The starting design was a 72-residue helical minibinder directed at a GIY-YIG nuclease family protein from Alkalimarinus, with its first two helices lying against the target.

Target sequence: MSESSSSSWWVYLILTESELIYTGIAKDTERRFQEHLATYEGRGTKGAKFFRGHKPLNIIYQEAAQNRSEATRRELMIKKLPRDKKWALANMAEPDSTDVITKAQ

Starting binder: SEDGKMVVRLGMEFFQLKFQLARKAPGKTDKLLKIFRSFLRAKQKLAREGKYDEVRKLYEEYKEKMEEEVAQ

Computed backbone of the complex, before any changes:
Amino acid sequence: MSESSSSSWWVYLILTESELIYTGIAKDTERRFQEHLATYEGRGTKGAKFFRGHKPLNIIYQEAAQNRSEATRRELMIKKLPRDKKWALANMAEPDSTDVITKAQ
Amino acid sequence: SEDGKMVVRLGMEFFQLKFQLARKAPGKTDKLLKIFRSFLRAKQKLAREGKYDEVRKLYEEYKEKMEEEVAQ
């Protein structure tokens, strides 16, 4: 598990209004999301063709990768997961152990 | 941009909140999903209009709506 914060690449999941989960990679996931949304809305062509017919709602998961090669490898692994496993990945990364967070000063 | 990153982060946080609340109140899942979808649509509109400060306010408003729904 990499602790490096200097990663320039992300693997992300986008939930659609049709409840599909899209897997992708990007250096700037917020910009990439806007490109996908613009493509759905007919305001641009930079987003993935998938979003011509599927409205992107939100990024529900992202993880840093050390480089593009690692991001691509991870993307391929995640793409092969069934929807329920992609959903679990997004939710497992969040489950907050409140005993860790209550350490407020 | 930093504003765009904030919008993405708030959406992810709201998704996690919805998931946590639905686990605590399974009978409220449909209502929470409806609130979630409404938030995302409003957030996207505000972000497109460059009203990023309003996105933060929207998040707090909708978080309160979800918490109130579960408390009923």

All structures, and every gain, loss or neutral effect described here, were computational estimates rather than measurements. On the binder's first helix, V8, M12 and F15 followed the target's I59–Y61 strand, while F15 and F19 reached the target helix bearing W87 and N91. On the second, F36 and L40 covered target L15, L57 and N58, and R37, R41 and R48 paired with target E19, E17 and E41, respectively. All substitutions were in the binder, and each variant was compared with the current lead, initially this design.

The first variant was V8→I/F15→D/L40→R. V8 had rested on target E30 and I59, F15 on target I60, W87 and N91, and L40 on target L57 and N58. The combination was predicted to be strongly deleterious. No reliable binding arrangement emerged, plausibly because two charges had entered largely nonpolar parts of the interface, where shedding water would be costly.

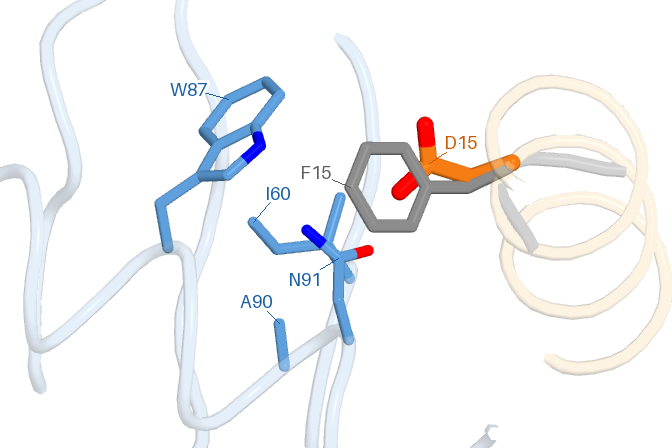
F15→D, with the old side chain in gray, the new one in orange and target I60, W87, A90 and N91 in blue. Each close-up shows one of several predicted models, with close polar atoms joined by dashes; the text follows the consensus of the predictions, so the two can differ.

F19→Y added a hydroxyl to a first-helix ring that lay against target N91. The calculation favored it, and it became the current lead. The tyrosine kept that contact, reached target A93 and hydrogen-bonded to target E94. A polar tip probably suited this edge of the site, although the hydrogen bond did not persist in later models.

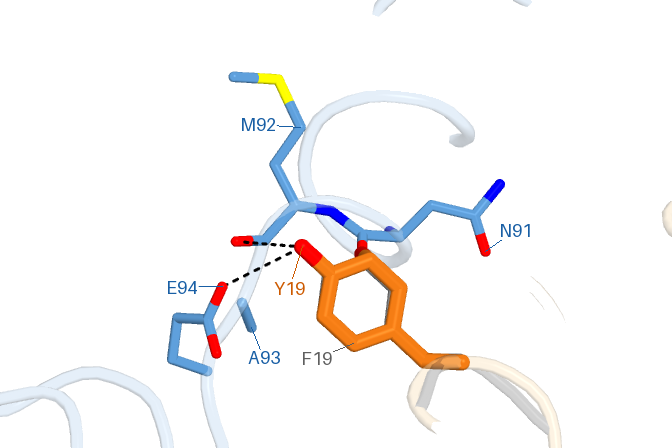
F19→Y beside target N91, M92, A93 and E94.

In R37→K/R48→K/E67→R, the second-helix residue R37 had formed a salt bridge with target E19, R48 by now only grazed target E41, and E67 on the third helix had no consistent partner. This variant was predicted to strengthen binding and was carried forward. K37 preserved the salt bridge, and K48 paired with target E41 despite the nearby positive charge of target R43. Lysine may have fitted these acidic sites better, but the three contributions were not separated.

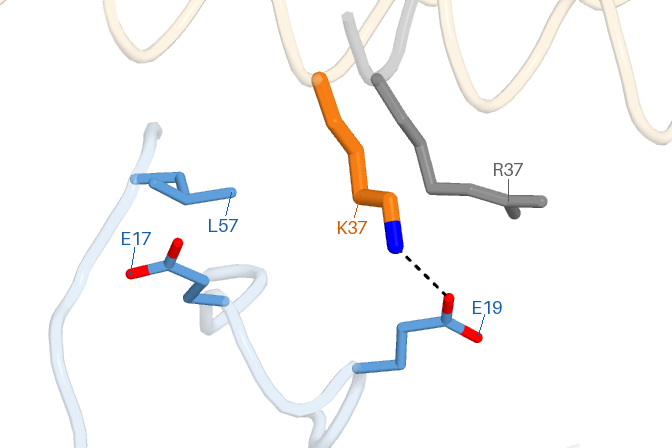
R37→K with target E17, E19 and L57.

Next came V8→L/Q20→Y/F39→Y. V8 contacted target E30 and I59 and made a backbone hydrogen bond to target N58, whereas Q20 and F39 had no regular contacts there. The result was expected to be a much weaker binder and could not be placed with confidence. The tyrosines may have disturbed the binder's own helical packing, though the contacts singled out no culprit.

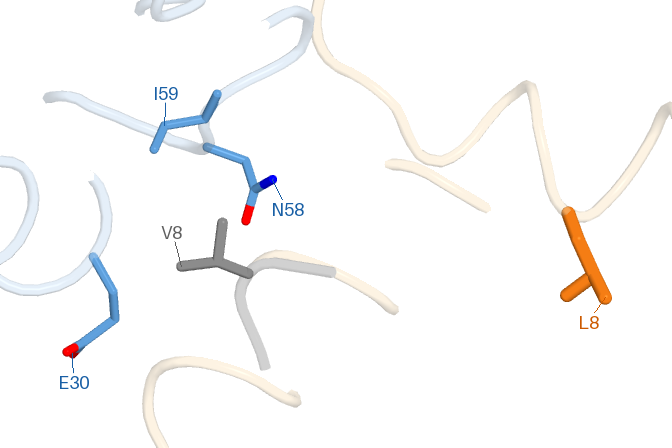
V8→L near target E30, N58 and I59.

S1→K/G4→Y/Q20→E altered two N-terminal residues that brushed target E30, along with the noncontacting Q20. It was strongly disfavored by the calculation. Y4 lay against target E30, R31 and Q34, while K1 and E20 found no lasting partner. These contacts did not explain the loss, and showed that touching more of the target need not improve a design.

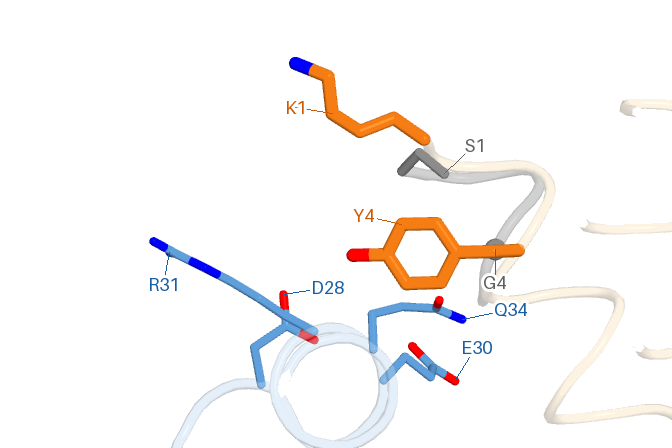
G4→Y and S1→K with target D28, E30, R31 and Q34.

The variant M12→F/Y19→F/K43→R involved both interface helices. M12 had spanned target I59 through Q62, Y19 had met target N91, and K43 had hydrogen-bonded to target N58. Binding was predicted to weaken greatly, and the complex was poorly defined. A rigid ring may have followed the strand less well than flexible methionine, and the variant also undid the favorable tyrosine substitution.

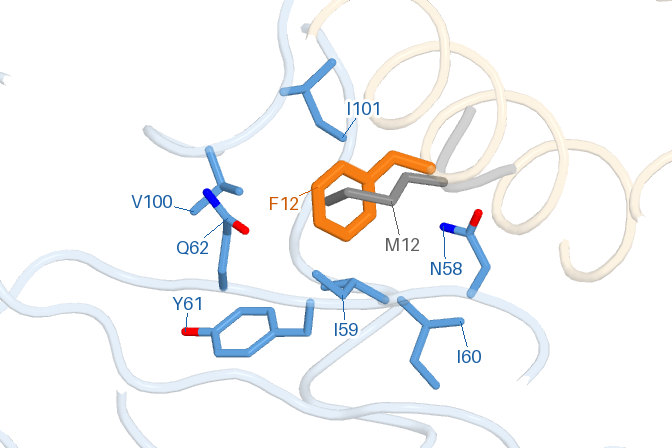
M12→F alongside target N58 through Q62, V100 and I101.

G4→Y/F15→I replaced the glycine at the fringe of target E30 and the ring seated among target I60, W87, A90 and N91. The pair was predicted to be highly deleterious, leaving no dependable placement. Isoleucine, which branches close to the backbone, may have fitted this hydrophobic patch poorly, but G4→Y had already appeared in one disfavored variant and could equally have been responsible.

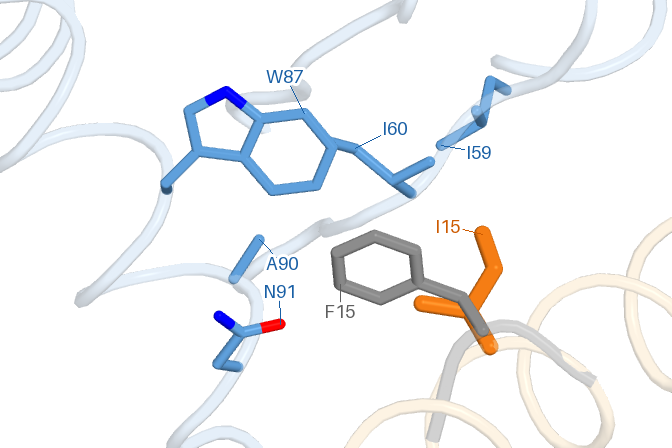
F15→I among target I59, I60, W87, A90 and N91.

Three peripheral positions changed in K5→R/K18→Y/L33→V. K5 leaned on target E30, K18 skimmed target W87 and N91, and L33 lightly met target E19 and W87. The calculation disfavored this set by a wide margin. R5 stayed on target E30 and Y18 only grazed target W87, while V33 lost regular contact. The shorter valine perhaps left a gap, although such small contact changes hardly accounted for so large a decline.

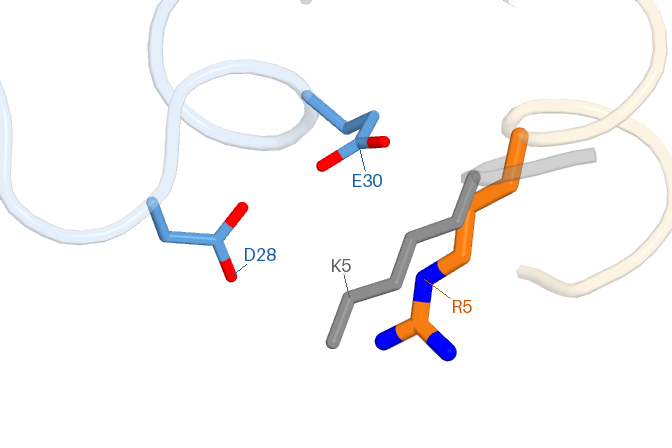
K5→R next to target D28 and E30.

G11→A/K43→R changed two neighbors of target N58, which G11 approached lightly from the first helix and K43 hydrogen-bonded from the second. A far weaker binder was predicted, with no well-defined orientation. There may have been little room for even a methyl group at position 11, or arginine may have failed to reproduce the lysine's hydrogen bond.

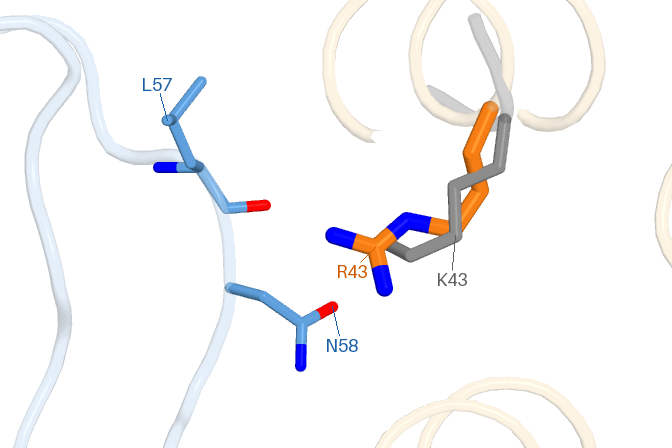
K43→R beside target L57 and N58.

The same glycine by target N58 was replaced in G11→L/K48→R, together with the lysine that paired with target E41. This was predicted to weaken binding severely, and no trustworthy complex resulted. Because arginine had been accommodated at position 48 in the starting design, crowding by leucine at position 11 was the likelier cause.

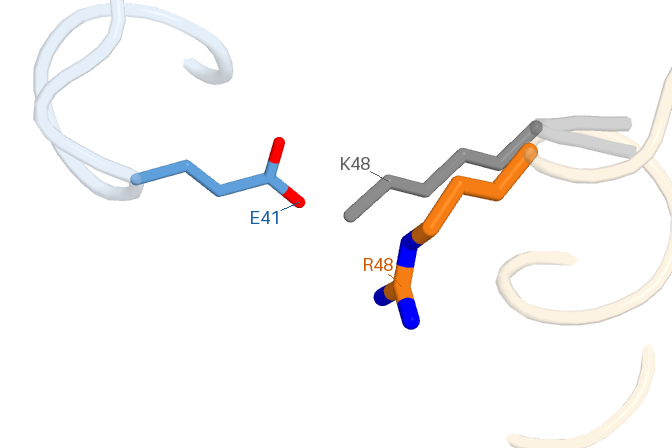
K48→R with target E41.

Y19→M exchanged the ring on target N91 for a flexible thioether side chain. The substitution was predicted to be neutral, and the current lead kept its tyrosine. M19 touched both W87 and N91 of the target, but binder F15 lost its contact with N91, so the gain and loss may have cancelled.

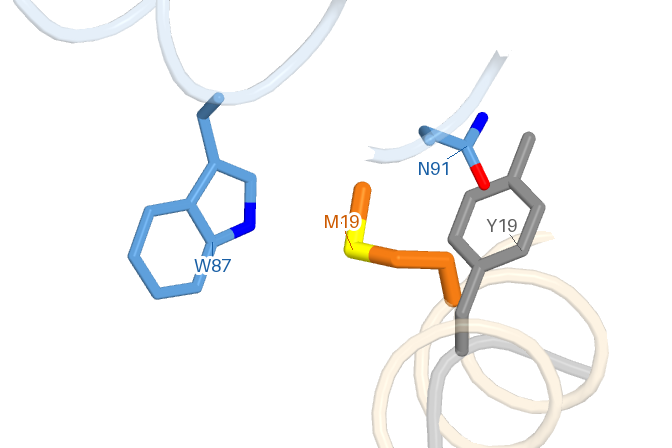
Y19→M against target W87 and N91.

V8→A/M12→Y/Y19→I ran along the first helix, where V8 met target E30, N58 and I59, M12 covered target I59 through Q62, and Y19 touched target N91. The calculation strongly disfavored it and gave no credible placement. Alanine might have left a cavity while tyrosine crowded the strand, an interpretation consistent with the earlier variant carrying a ring at position 12.

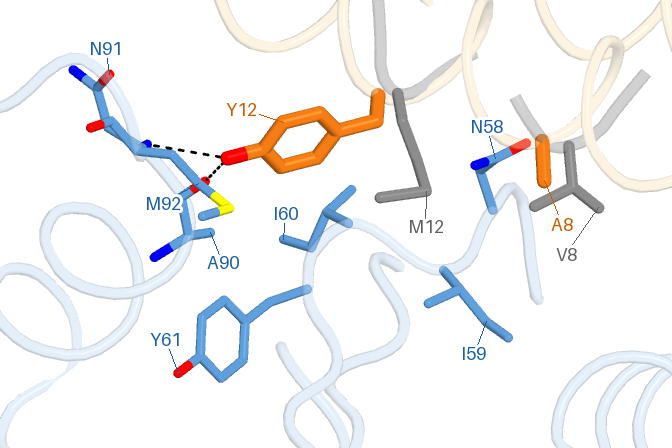
M12→Y and V8→A with target N58 through Y61 and A90 through M92.

V7→A/V8→I/F15→M also lay within the first helix. V7 had grazed target N58, V8 had met target E30, N58 and I59, and F15 had sat among target I60, W87, A90 and N91. Predicted to be beneficial, this variant became the current lead. A7 remained marginal, I8 additionally reached target F33, and M15 retained target I60, W87 and A90. Elsewhere, binder Y19 gained target M92, and binder K37 settled against target E19 and hydrogen-bonded to the backbone of target E17. A larger residue at 8 and a pliable one at 15 may together have improved the seating. The result also suggested that V8→I had not been the main liability in the first variant.

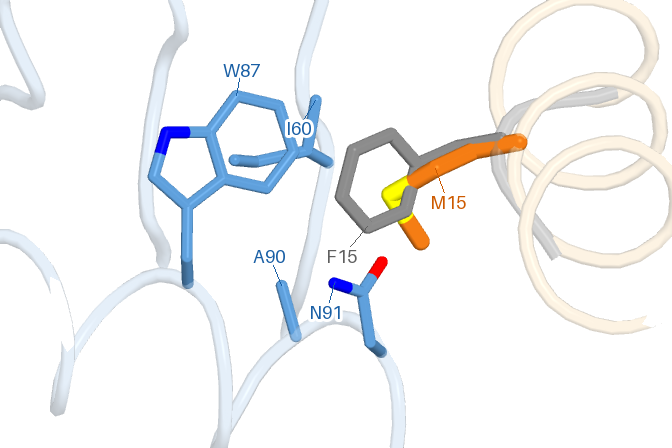
F15→M among target I60, W87, A90 and N91.

In I8→L/Y19→M/D30→R, the isoleucine had lain against target E30, F33 and I59, the tyrosine against target N91 and M92, and D30 on the second helix had lacked a steady partner. The variant was expected to be a much weaker binder, and its position was unresolved. Since Y19→M had been neutral in an earlier background, the charge reversal at 30 or an interaction among the substitutions was a possible cause.

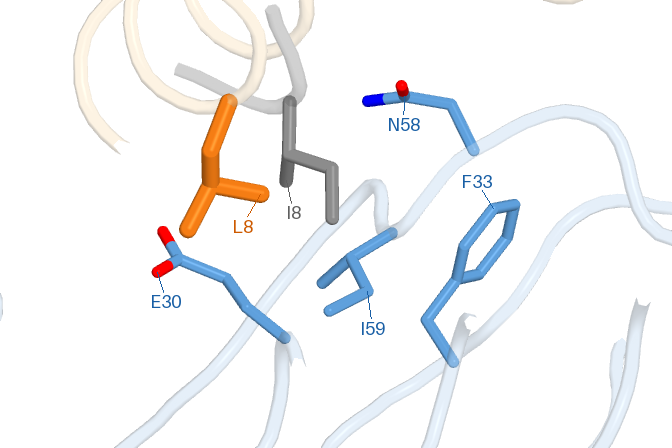
I8→L near target E30, F33, N58 and I59.

I8→L/L33→M again replaced the isoleucine on target E30, F33 and I59, this time with the second-helix leucine that now rested on target W87. The pair was predicted to strengthen binding, and both substitutions were retained. L8 kept target E30 and F33 and its backbone hydrogen bond to target N58, while its packing shifted from I59 to N58. M33 spanned target W87 and E19. Methionine's longer reach may have filled this edge of the interface, though neither substitution was tested alone. Leucine at 8 was evidently tolerable, despite its presence in two disfavored variants.

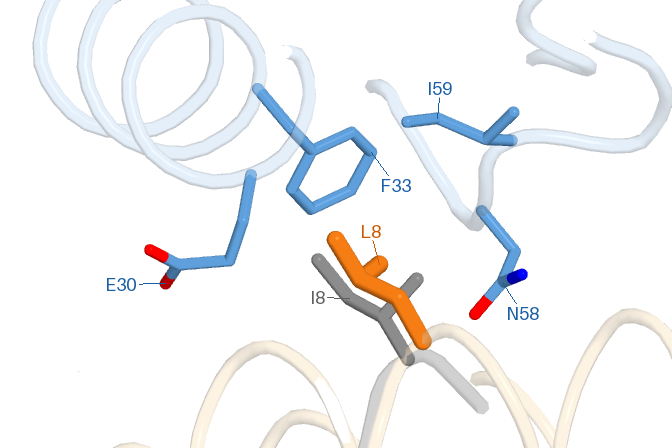
I8→L with target E30, F33, N58 and I59.

E13→K/Y19→Q/L40→V combined a change at the noncontacting E13 with changes to Y19, on target N91 and M92, and L40, on target L57 and N58. It was predicted to be deleterious. K13 found no partner, Q19 touched target W87 and N91, and V40 kept only target L57. Although binder M12 gained target Y61, L8 no longer packed against target N58, and both M15 and Q16 lost their hold on target A90. Smaller side chains at 19 and 40 may have loosened the fit across both helices.

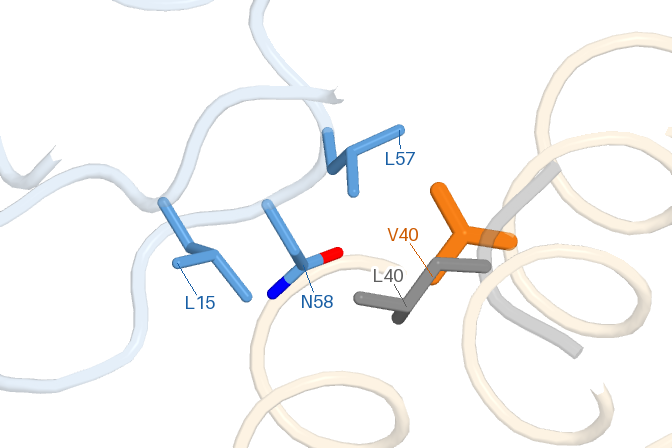
L40→V beside target L15, L57 and N58.

L17→I swapped one isomer for another at a first-helix position with no sustained target contact. The calculation disfavored it heavily and yielded no reliable complex. Interface contacts offered no explanation, but isoleucine's branching and lower helix propensity might have disturbed the binder's own fold.

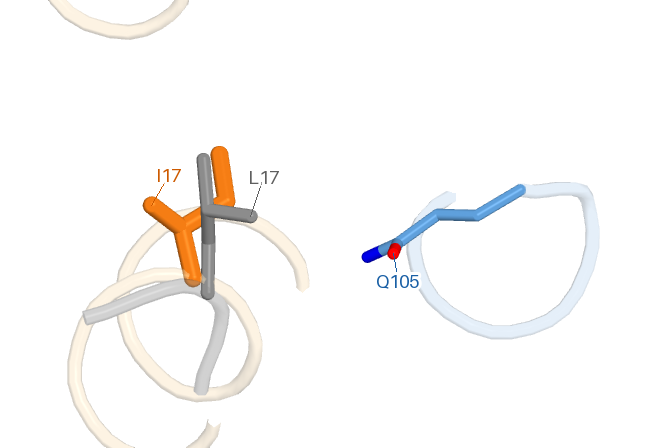
L17→I shown with target Q105.

In G4→S/L17→Q/K48→F, G4 had just reached target E30, L17 had no regular target partner, and K48 had formed a salt bridge with target E41. Binding was predicted to weaken sharply, with the binder's placement left uncertain. Phenylalanine could not have maintained the salt bridge, although the sensitivity of position 17 offered an equally plausible reason.

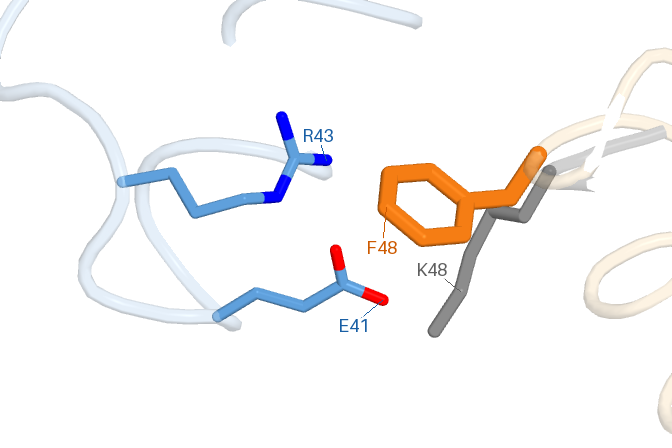
K48→F near target E41 and R43.

The best design overall was therefore the one produced by I8→L/L33→M. It differed from the start by V7→A/V8→L/F15→M/F19→Y/L33→M/R37→K/R48→K/E67→R, had a confidently modelled interface, and was expected to be a far stronger binder than the starting design.

Final binder: SEDGKMALRLGMEFMQLKYQLARKAPGKTDKLMKIFKSFLRAKQKLAKEGKYDEVRKLYEEYKEKMREEVAQ

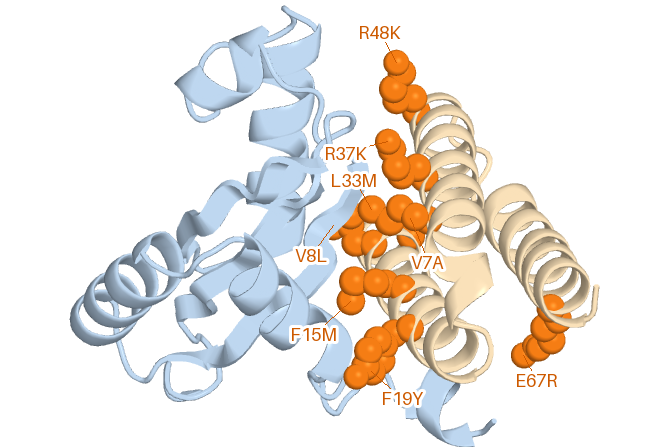
The final complex, with the target in pale blue, the binder in pale orange and side chains that differ from the start as orange spheres.

For this target, the predictions favored a hydrophobic center bordered by polar and basic residues. On the binder's first helix, this meant leucine or isoleucine at 8 against target E30 and F33, methionine at 12 along target I59 and I60, and methionine or phenylalanine at 15 by target W87. Tyrosine at 19, beside target N91, was the only improvement isolated by a single substitution, and methionine served about as well. On the second helix, the favored design placed nonpolar M33, F36 and L40 over target W87, L15 and L57, with positive side chains at 37, 41 and 48 facing target E19, E17 and E41. Binder Q16 and Q44 hydrogen-bonded to the target backbone, and K43 to target N58.

The calculations argued against replacing binder L17, even though it made no steady target contact. They also disfavored variants with charges at 15 and 40, aromatic rings at 12, valine at 33 or 40, arginine at 43, or side chains in place of G4 and G11, although these cautions rested on combined substitutions and were less certain for any one position.